# Mutating a nanobody against a PepSY-like domain-containing protein

The target is a PepSY-like domain-containing protein from Terrimonas ferruginea.

Target sequence: MKKILLLLLLPLFLLTSCEKEKTIDADDLPASANGFVDTHFPNEGITQVTRVWDDLRISYKVYLTNGARLDFNRQGDIIEMQCHSGLPDSVFPLLVLDYVRTHYPGVFIRGWERDHEIREVKLSNGLKLEFDKHGNFLRIDD

Starting nanobody, numbered sequentially along the chain: QVQLQESGGGLVQPGGSLRLSCAASGTTVGEHIMGWYRQAPGKERELVASITSKGDIFYAESVEGRFTISRDNVKNTLYLQMNSLKPEDTAMYYCRDRKYGSWGQGTQVTVSS

Predicted starting complex, target first:
Amino acid sequence: MKKILLLLLLPLFLLTSCEKEKTIDADDLPASANGFVDTHFPNEGITQVTRVWDDLRISYKVYLTNGARLDFNRQGDIIEMQCHSGLPDSVFPLLVLDYVRTHYPGVFIRGWERDHEIREVKLSNGLKLEFDKHGNFLRIDD
Amino acid sequence: QVQLQESGGGLVQPGGSLRLSCAASGTTVGEHIMGWYRQAPGKERELVASITSKGDIFYAESVEGRFTISRDNVKNTLYLQMNSLKPEDTAMYYCRDRKYGSWGQGTQVTVSS
């Protein structure tokens, strides 16, 4: 029976979705993550939220209407950001902004990621720069 | 069609209090993330407070401890109780339904002698 097969395929298709990742409602994000989006991306909507389970860690990927992707840890702290058209100035320390504007005029920042004390910034020209948590430049990273 | 109607703004002296209301139709206040925003002259619109459908609340650092966001699901209304008002709180205040991206028309709050 085609109707019975379609019903079985629908539940089976949903069950074969990646168990490491699950689409969730934005209301299920930590309040601090929702606050971060509303503070720095006030004119954007959330198109999708994915909860990710990796190596006993929970994280959240948040996708915005401008194409940005924001990754938060379990506590709702920002850990990675990407936006091909550029990330807003409000997410960076002034020292980082001043460094990029001084040394790379006309280049904008489209990626950011933290790893312990290191903050990696990806520029529109493809370069990756490393800063400390206070915004001091450390090195160019290839 | 989502409609949001803010009210309760006005002129108040420093240290005073106001309670803003946002009456909603076409959406259910208790089922979506709702927020209060403000825009002072010459500045960008900024988040003041938000509340999720589960009741989780976020406040901007500049207002934490002085402002309280709340809602009444029976009246389908979002509130912002503003205490210990300062001149820097002077702004147009907007209600927003994040699911639909809708804004209200705003209500003016002026804190001045």

All structures and effects on binding described here come from computed models of the complex, and none has been measured.

Mutant 1. Changing the binder's glycine 30 to serine, in CDR1, leaves the prediction essentially unchanged. Neither residue keeps a steady contact with the target, so the added hydroxyl appears to have no partner across the interface. The starting nanobody remains the working design.

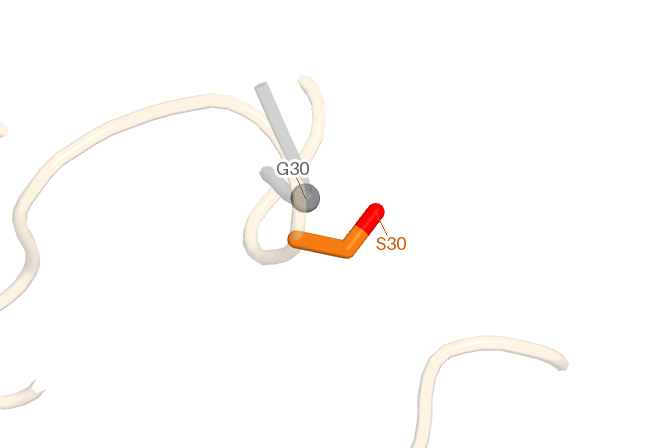
Glycine 30 to serine, with the old residue in gray and the new in orange; target residues are blue in close-ups, but none is near enough to be drawn here. Only one of the repeated predictions is pictured each time, with dashes for its possible hydrogen bonds; the description keeps to bonds found in a majority of the models.

Mutant 2. Phenylalanine 58 to glutamate in CDR2, together with arginine 96 to methionine in CDR3, comes out behind in the prediction. In the working design, Phe58 lies against the target's helical Ala31, Ser32 and Gly35, while Arg96 hydrogen-bonds to the backbone of target Pro42. The mutant cannot be placed reliably on the target, so its contacts are unknown. A patch of such small residues plausibly suits a flat ring better than a carboxylate, and methionine cannot donate arginine's hydrogen bond, but either mutation could be responsible.

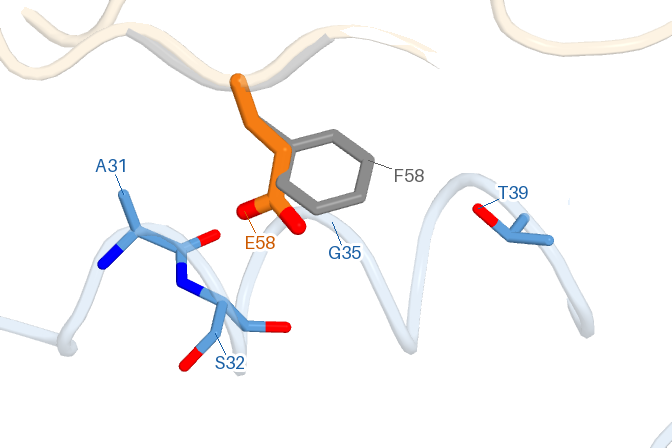
Phenylalanine 58 to glutamate, with the mutant laid onto the earlier pose beside target Ala31, Ser32, Gly35 and Thr39.

Mutant 3. Isoleucine 57 to threonine in CDR2 and glycine 101 to methionine in CDR3 bring a large predicted gain. Position 57 only grazes target Ala31, before and after. Gly101 has no steady partner, whereas Met101 reaches the target's Gly45. Glycine leaves its backbone exposed, and a long, flexible side chain can settle against it. This added contact is a plausible source of the gain, although the two mutations are not tested separately. Both enter the working design.

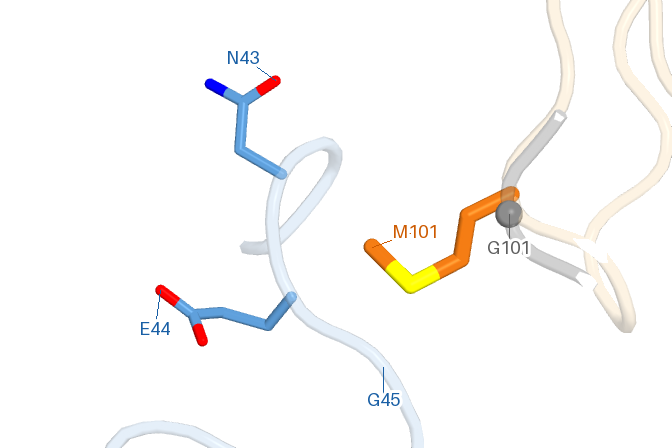
Glycine 101 to methionine, with target Asn43, Glu44 and Gly45.

Mutant 4. Pairing serine 50 to glycine in CDR2 with arginine 98 to lysine in CDR3 gives a large predicted loss. Ser50 makes only marginal contact with target Asp38. Arg98, however, forms a salt bridge with that aspartate, hydrogen-bonds to both the side chain and backbone of target Asn34, and rests against Asn34 and Ile46. No dependable complex emerges for the mutant. Lysine keeps the charge but lacks arginine's flat guanidinium group, which can serve several partners at once. That may explain the loss, though extra flexibility from Gly50 could also contribute.

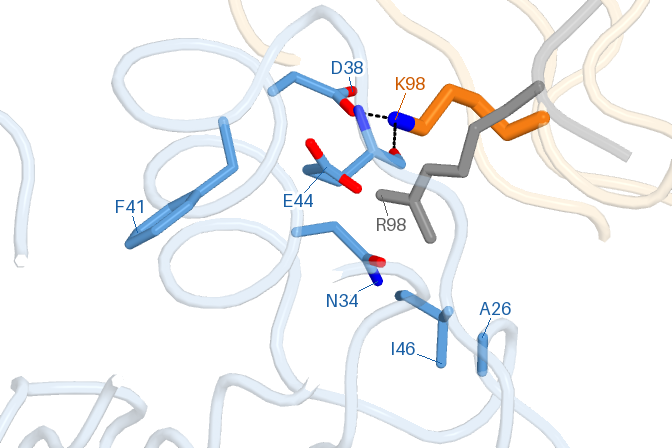
Arginine 98 to lysine, with target Ala26, Asn34, Asp38, Phe41, Glu44 and Ile46.

Mutant 5. With arginine 96 to threonine alone, the binder comes out far behind in the prediction. In the current working design, Arg96 links two parts of the target, through a salt bridge to Asp38 on the helix and a hydrogen bond to the backbone of Pro42 in the following loop. The mutant's position on the target is uncertain. Threonine is short and branches close to the backbone, so it probably cannot fill the space that arginine occupies.

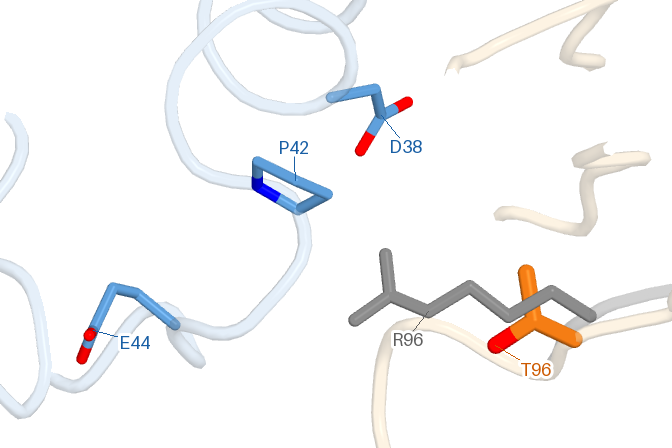
Arginine 96 to threonine, with target Asp38, Pro42 and Glu44.

Mutant 6. Glutamate 31 to tyrosine, in the binder's CDR1, comes out level in the prediction. Both side chains merely brush target Asp27. Removing a negative charge near an aspartate might seem helpful, but this position appears too peripheral for either the charge or the new ring to matter. The working design keeps Glu31.

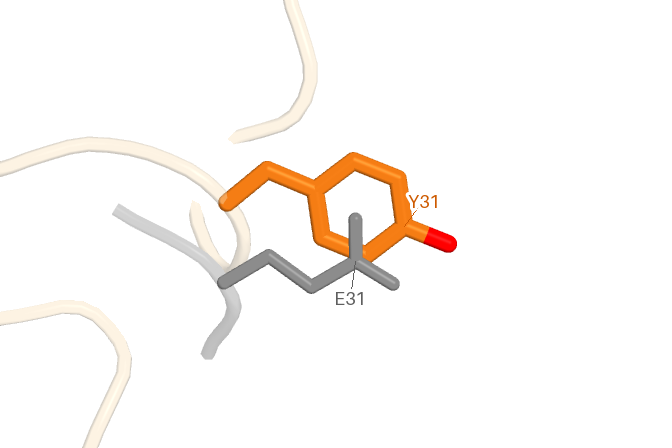
Glutamate 31 to tyrosine, with no target residue near enough to be drawn.

Mutant 7. Aspartate 56 to tyrosine in CDR2, combined with arginine 96 to proline, produces a large predicted loss. Asp56 only skims target Ala31, while Arg96 engages target Asp38 and Pro42, and the mutant yields no trustworthy arrangement to compare with these. Proline has little reach and restricts the backbone, so it could both vacate the site and distort the base of CDR3. That fits the threonine result, although a contribution from Tyr56 cannot be excluded.

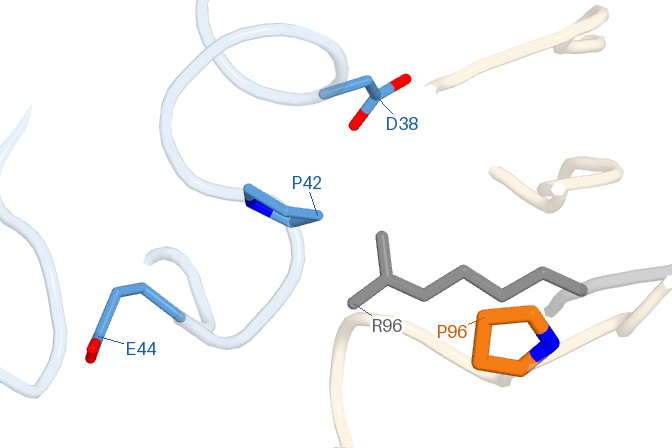
Arginine 96 to proline, with target Asp38, Pro42 and Glu44.

Mutant 8. Phenylalanine 58 to tyrosine plus arginine 98 to serine falls far behind in the prediction. Before the change, Phe58 covers target Ser32 and Gly35, and Arg98 holds target Asn34, Asp38 and Ile46. Afterwards, the model does not settle on a convincing complex. Serine is too short to reproduce arginine's network and has no charge to offer Asp38. Tyrosine adds only a hydroxyl to the ring, but this pair cannot tell us whether that addition is tolerated.

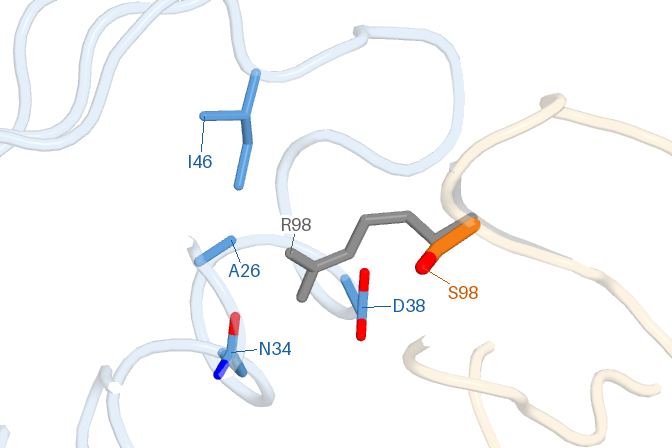
Arginine 98 to serine, with the mutant laid onto the earlier pose beside target Ala26, Asn34, Asp38 and Ile46.

Mutant 9. Arginine 98 to glutamate, on its own, is a predicted loss. The nanobody now sits differently on the target. In place of arginine's contacts with Asn34, Asp38 and Ile46, Glu98 lies against target Tyr104 and makes a backbone hydrogen bond to it. In the original arrangement, the reversed charge would face Asp38, and that repulsion plausibly drives the move. The new contacts therefore belong to a different, less favored way of docking.

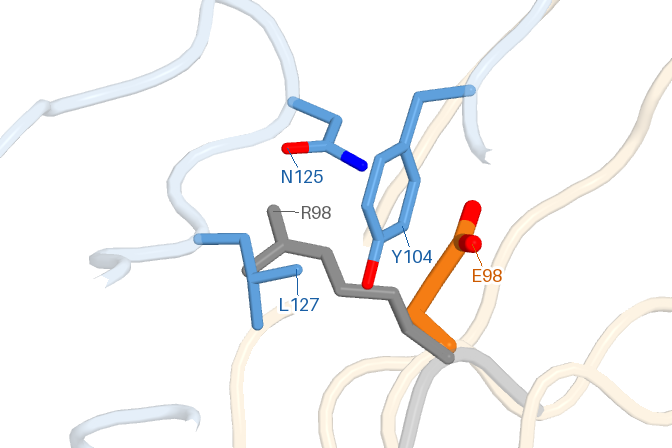
Arginine 98 to glutamate, with the earlier binder laid onto the new pose beside target Tyr104, Asn125 and Leu127.

Mutant 10. Two CDR2 mutations, serine 50 to tyrosine and threonine 57 to aspartate, lead to a large predicted loss. Ser50 and Thr57 make only glancing contact with target Asp38 and Ala31, respectively, and the mutant has no reliable placement, so the contacts do not explain the size of the effect. Tyrosine may be too bulky for the space at 50, or aspartate may be unwelcome near an already acidic surface. Light contact does not guarantee that a position is free to change.

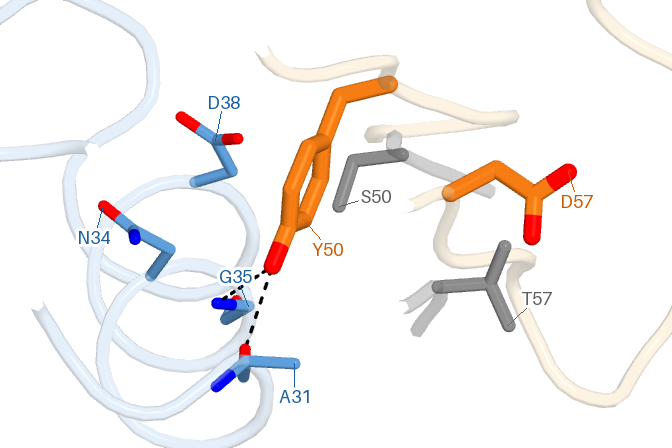
Serine 50 to tyrosine and threonine 57 to aspartate, with target Ala31, Asn34, Gly35 and Asp38.

Mutant 11. Serine 53 to arginine, in CDR2, makes no appreciable difference to the prediction. Ser53 already touches target Asp27 and hydrogen-bonds to it. Arg53 stays against Asp27, bonds to it through the binder's backbone, and adds salt bridges to target Asp25 and Asp27. The richer contacts bring no matching benefit, perhaps because stripping water from the charges and immobilizing a long side chain cost about as much as the bridges return. Ser53 stays.

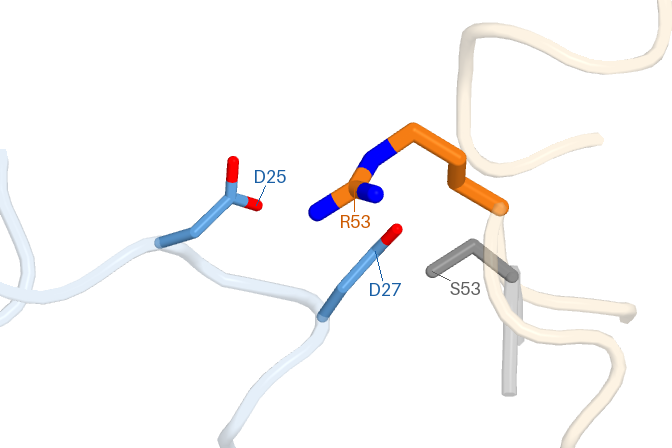
Serine 53 to arginine, with target Asp25 and Asp27.

Mutant 12. Threonine 52 to methionine, also in CDR2, comes out ahead in the prediction. Thr52 scarcely reaches target Asp27 and Asn34, whereas Met52 nestles against target Ala31 and Asn34. The longer, unbranched side chain seems to fill a gap along the helix. There are adjustments elsewhere: binder Leu47 trades contact with target Thr39 for Gly35, and binder Arg98 no longer rests on target Ile46. Met52 joins the working design.

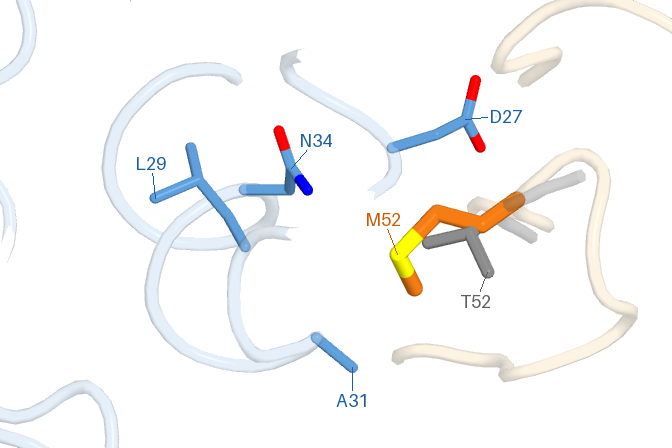
Threonine 52 to methionine, with target Asp27, Leu29, Ala31 and Asn34.

Mutant 13. Changing methionine 101 to leucine results in a predicted loss. In the working design, Met101 now stretches along target Asn43, Glu44 and Gly45, but Leu101 retains only the contact with Gly45. Both side chains are hydrophobic and similar in volume, so the difference probably lies in shape, with the shorter, branched leucine less able to follow the target's loop. Met101 stays.

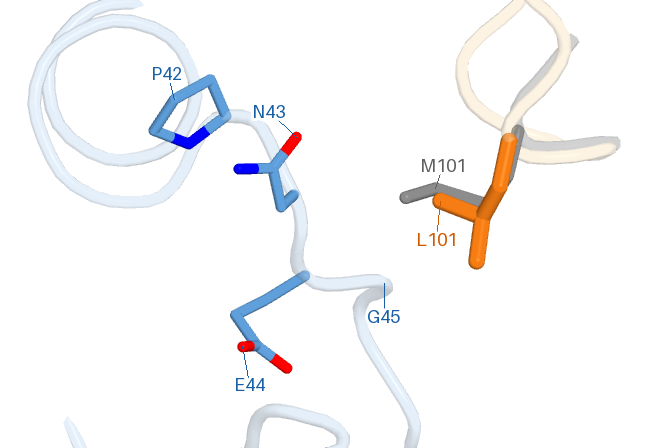
Methionine 101 to leucine, with target Pro42, Asn43, Glu44 and Gly45.

Mutant 14. Arginine 98 to glycine puts the binder far behind in the prediction. Deleting the side chain removes the salt bridge to target Asp38, along with the hydrogen bonding and packing at target Asn34, and no well-defined complex remains. Glycine may also loosen CDR3. Because this mutation stands alone, it supports what the paired lysine and serine mutations could only suggest: Arg98 appears to anchor the modelled interface.

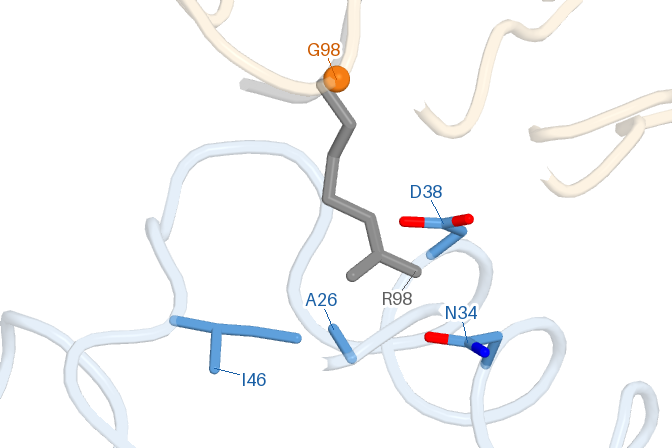
Arginine 98 to glycine, with the mutant laid onto the earlier pose beside target Ala26, Asn34, Asp38 and Ile46.

Mutant 15. Glycine 30 to serine, paired with arginine 96 to tryptophan, gives a predicted gain. Position 30 again has no steady contact with the target. Trp96 gives up arginine's salt bridge to target Asp38 and its contacts with Pro42, and instead lies against Asp38. Elsewhere, the binder's framework residues gain partners: Tyr37 meets target Pro42, Arg45 hydrogen-bonds to target Asn43, and Leu47 regains target Thr39. Binder Met101 loses contact with target Glu44. Since Ser30 alone makes no difference in the starting design, tryptophan is the likelier cause, though it is not tested alone. Its broad ring may fill space that threonine and proline cannot, helping the framework sit against the target. Both mutations are kept.

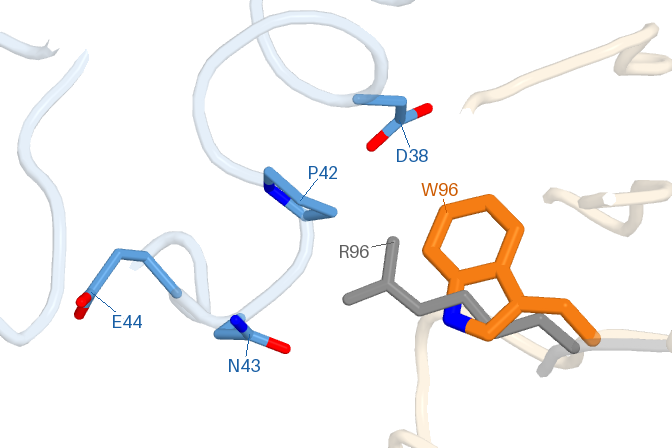
Arginine 96 to tryptophan, with target Asp38, Pro42, Asn43 and Glu44.

This working design is the best overall, with a large predicted gain over the start and a confidently modelled interface. It carries glycine 30 to serine, threonine 52 to methionine, isoleucine 57 to threonine, arginine 96 to tryptophan and glycine 101 to methionine.

Final sequence: QVQLQESGGGLVQPGGSLRLSCAASGTTVSEHIMGWYRQAPGKERELVASIMSKGDTFYAESVEGRFTISRDNVKNTLYLQMNSLKPEDTAMYYCWDRKYMSWGQGTQVTVSS

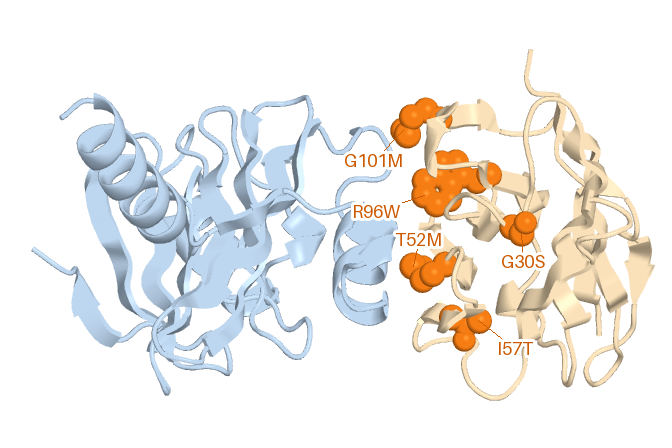
The whole final complex, with the target in pale blue, the binder in pale orange and the side chains that differ from the start as orange spheres.

Against this target, the predictions favor a binder that covers the helical surface from Asp27 to Thr39 and reaches the loop beyond it. The clearest preference is for arginine at binder position 98, pairing with target Asp38 and hydrogen-bonding to Asn34. Around it, the predictions favor side chains with enough reach to pack: methionine at 52 against target Ala31 and Asn34, methionine at 101 along the loop near target Asn43, and tryptophan at 96 against Asp38. Position 96 seems to need size and a suitable shape more than charge, while methionine there remains hard to judge because it appears only alongside another mutation.

The rest of the modelled interface comes from residues present at the start. Binder Phe58 lays its ring over target Ser32 and Gly35, and binder Ile33 rests against Asp27 and Asn34. The binder's Ser53 and Lys54 give target Asp27 and Asp28 a polar and a positive partner, respectively. Framework residues Tyr37, Arg45 and Leu47 extend the contact surface beyond the CDRs.

The predictions argue against replacing Arg98, putting a short side chain at 96, or exchanging Met101 for leucine. With less certainty, since these mutations come only in pairs, they also discourage acidic residues at 57 and 58, and glycine or tyrosine at 50. They offer little reward for the peripheral changes tried at binder positions 30 and 31, or for extra salt bridges from position 53.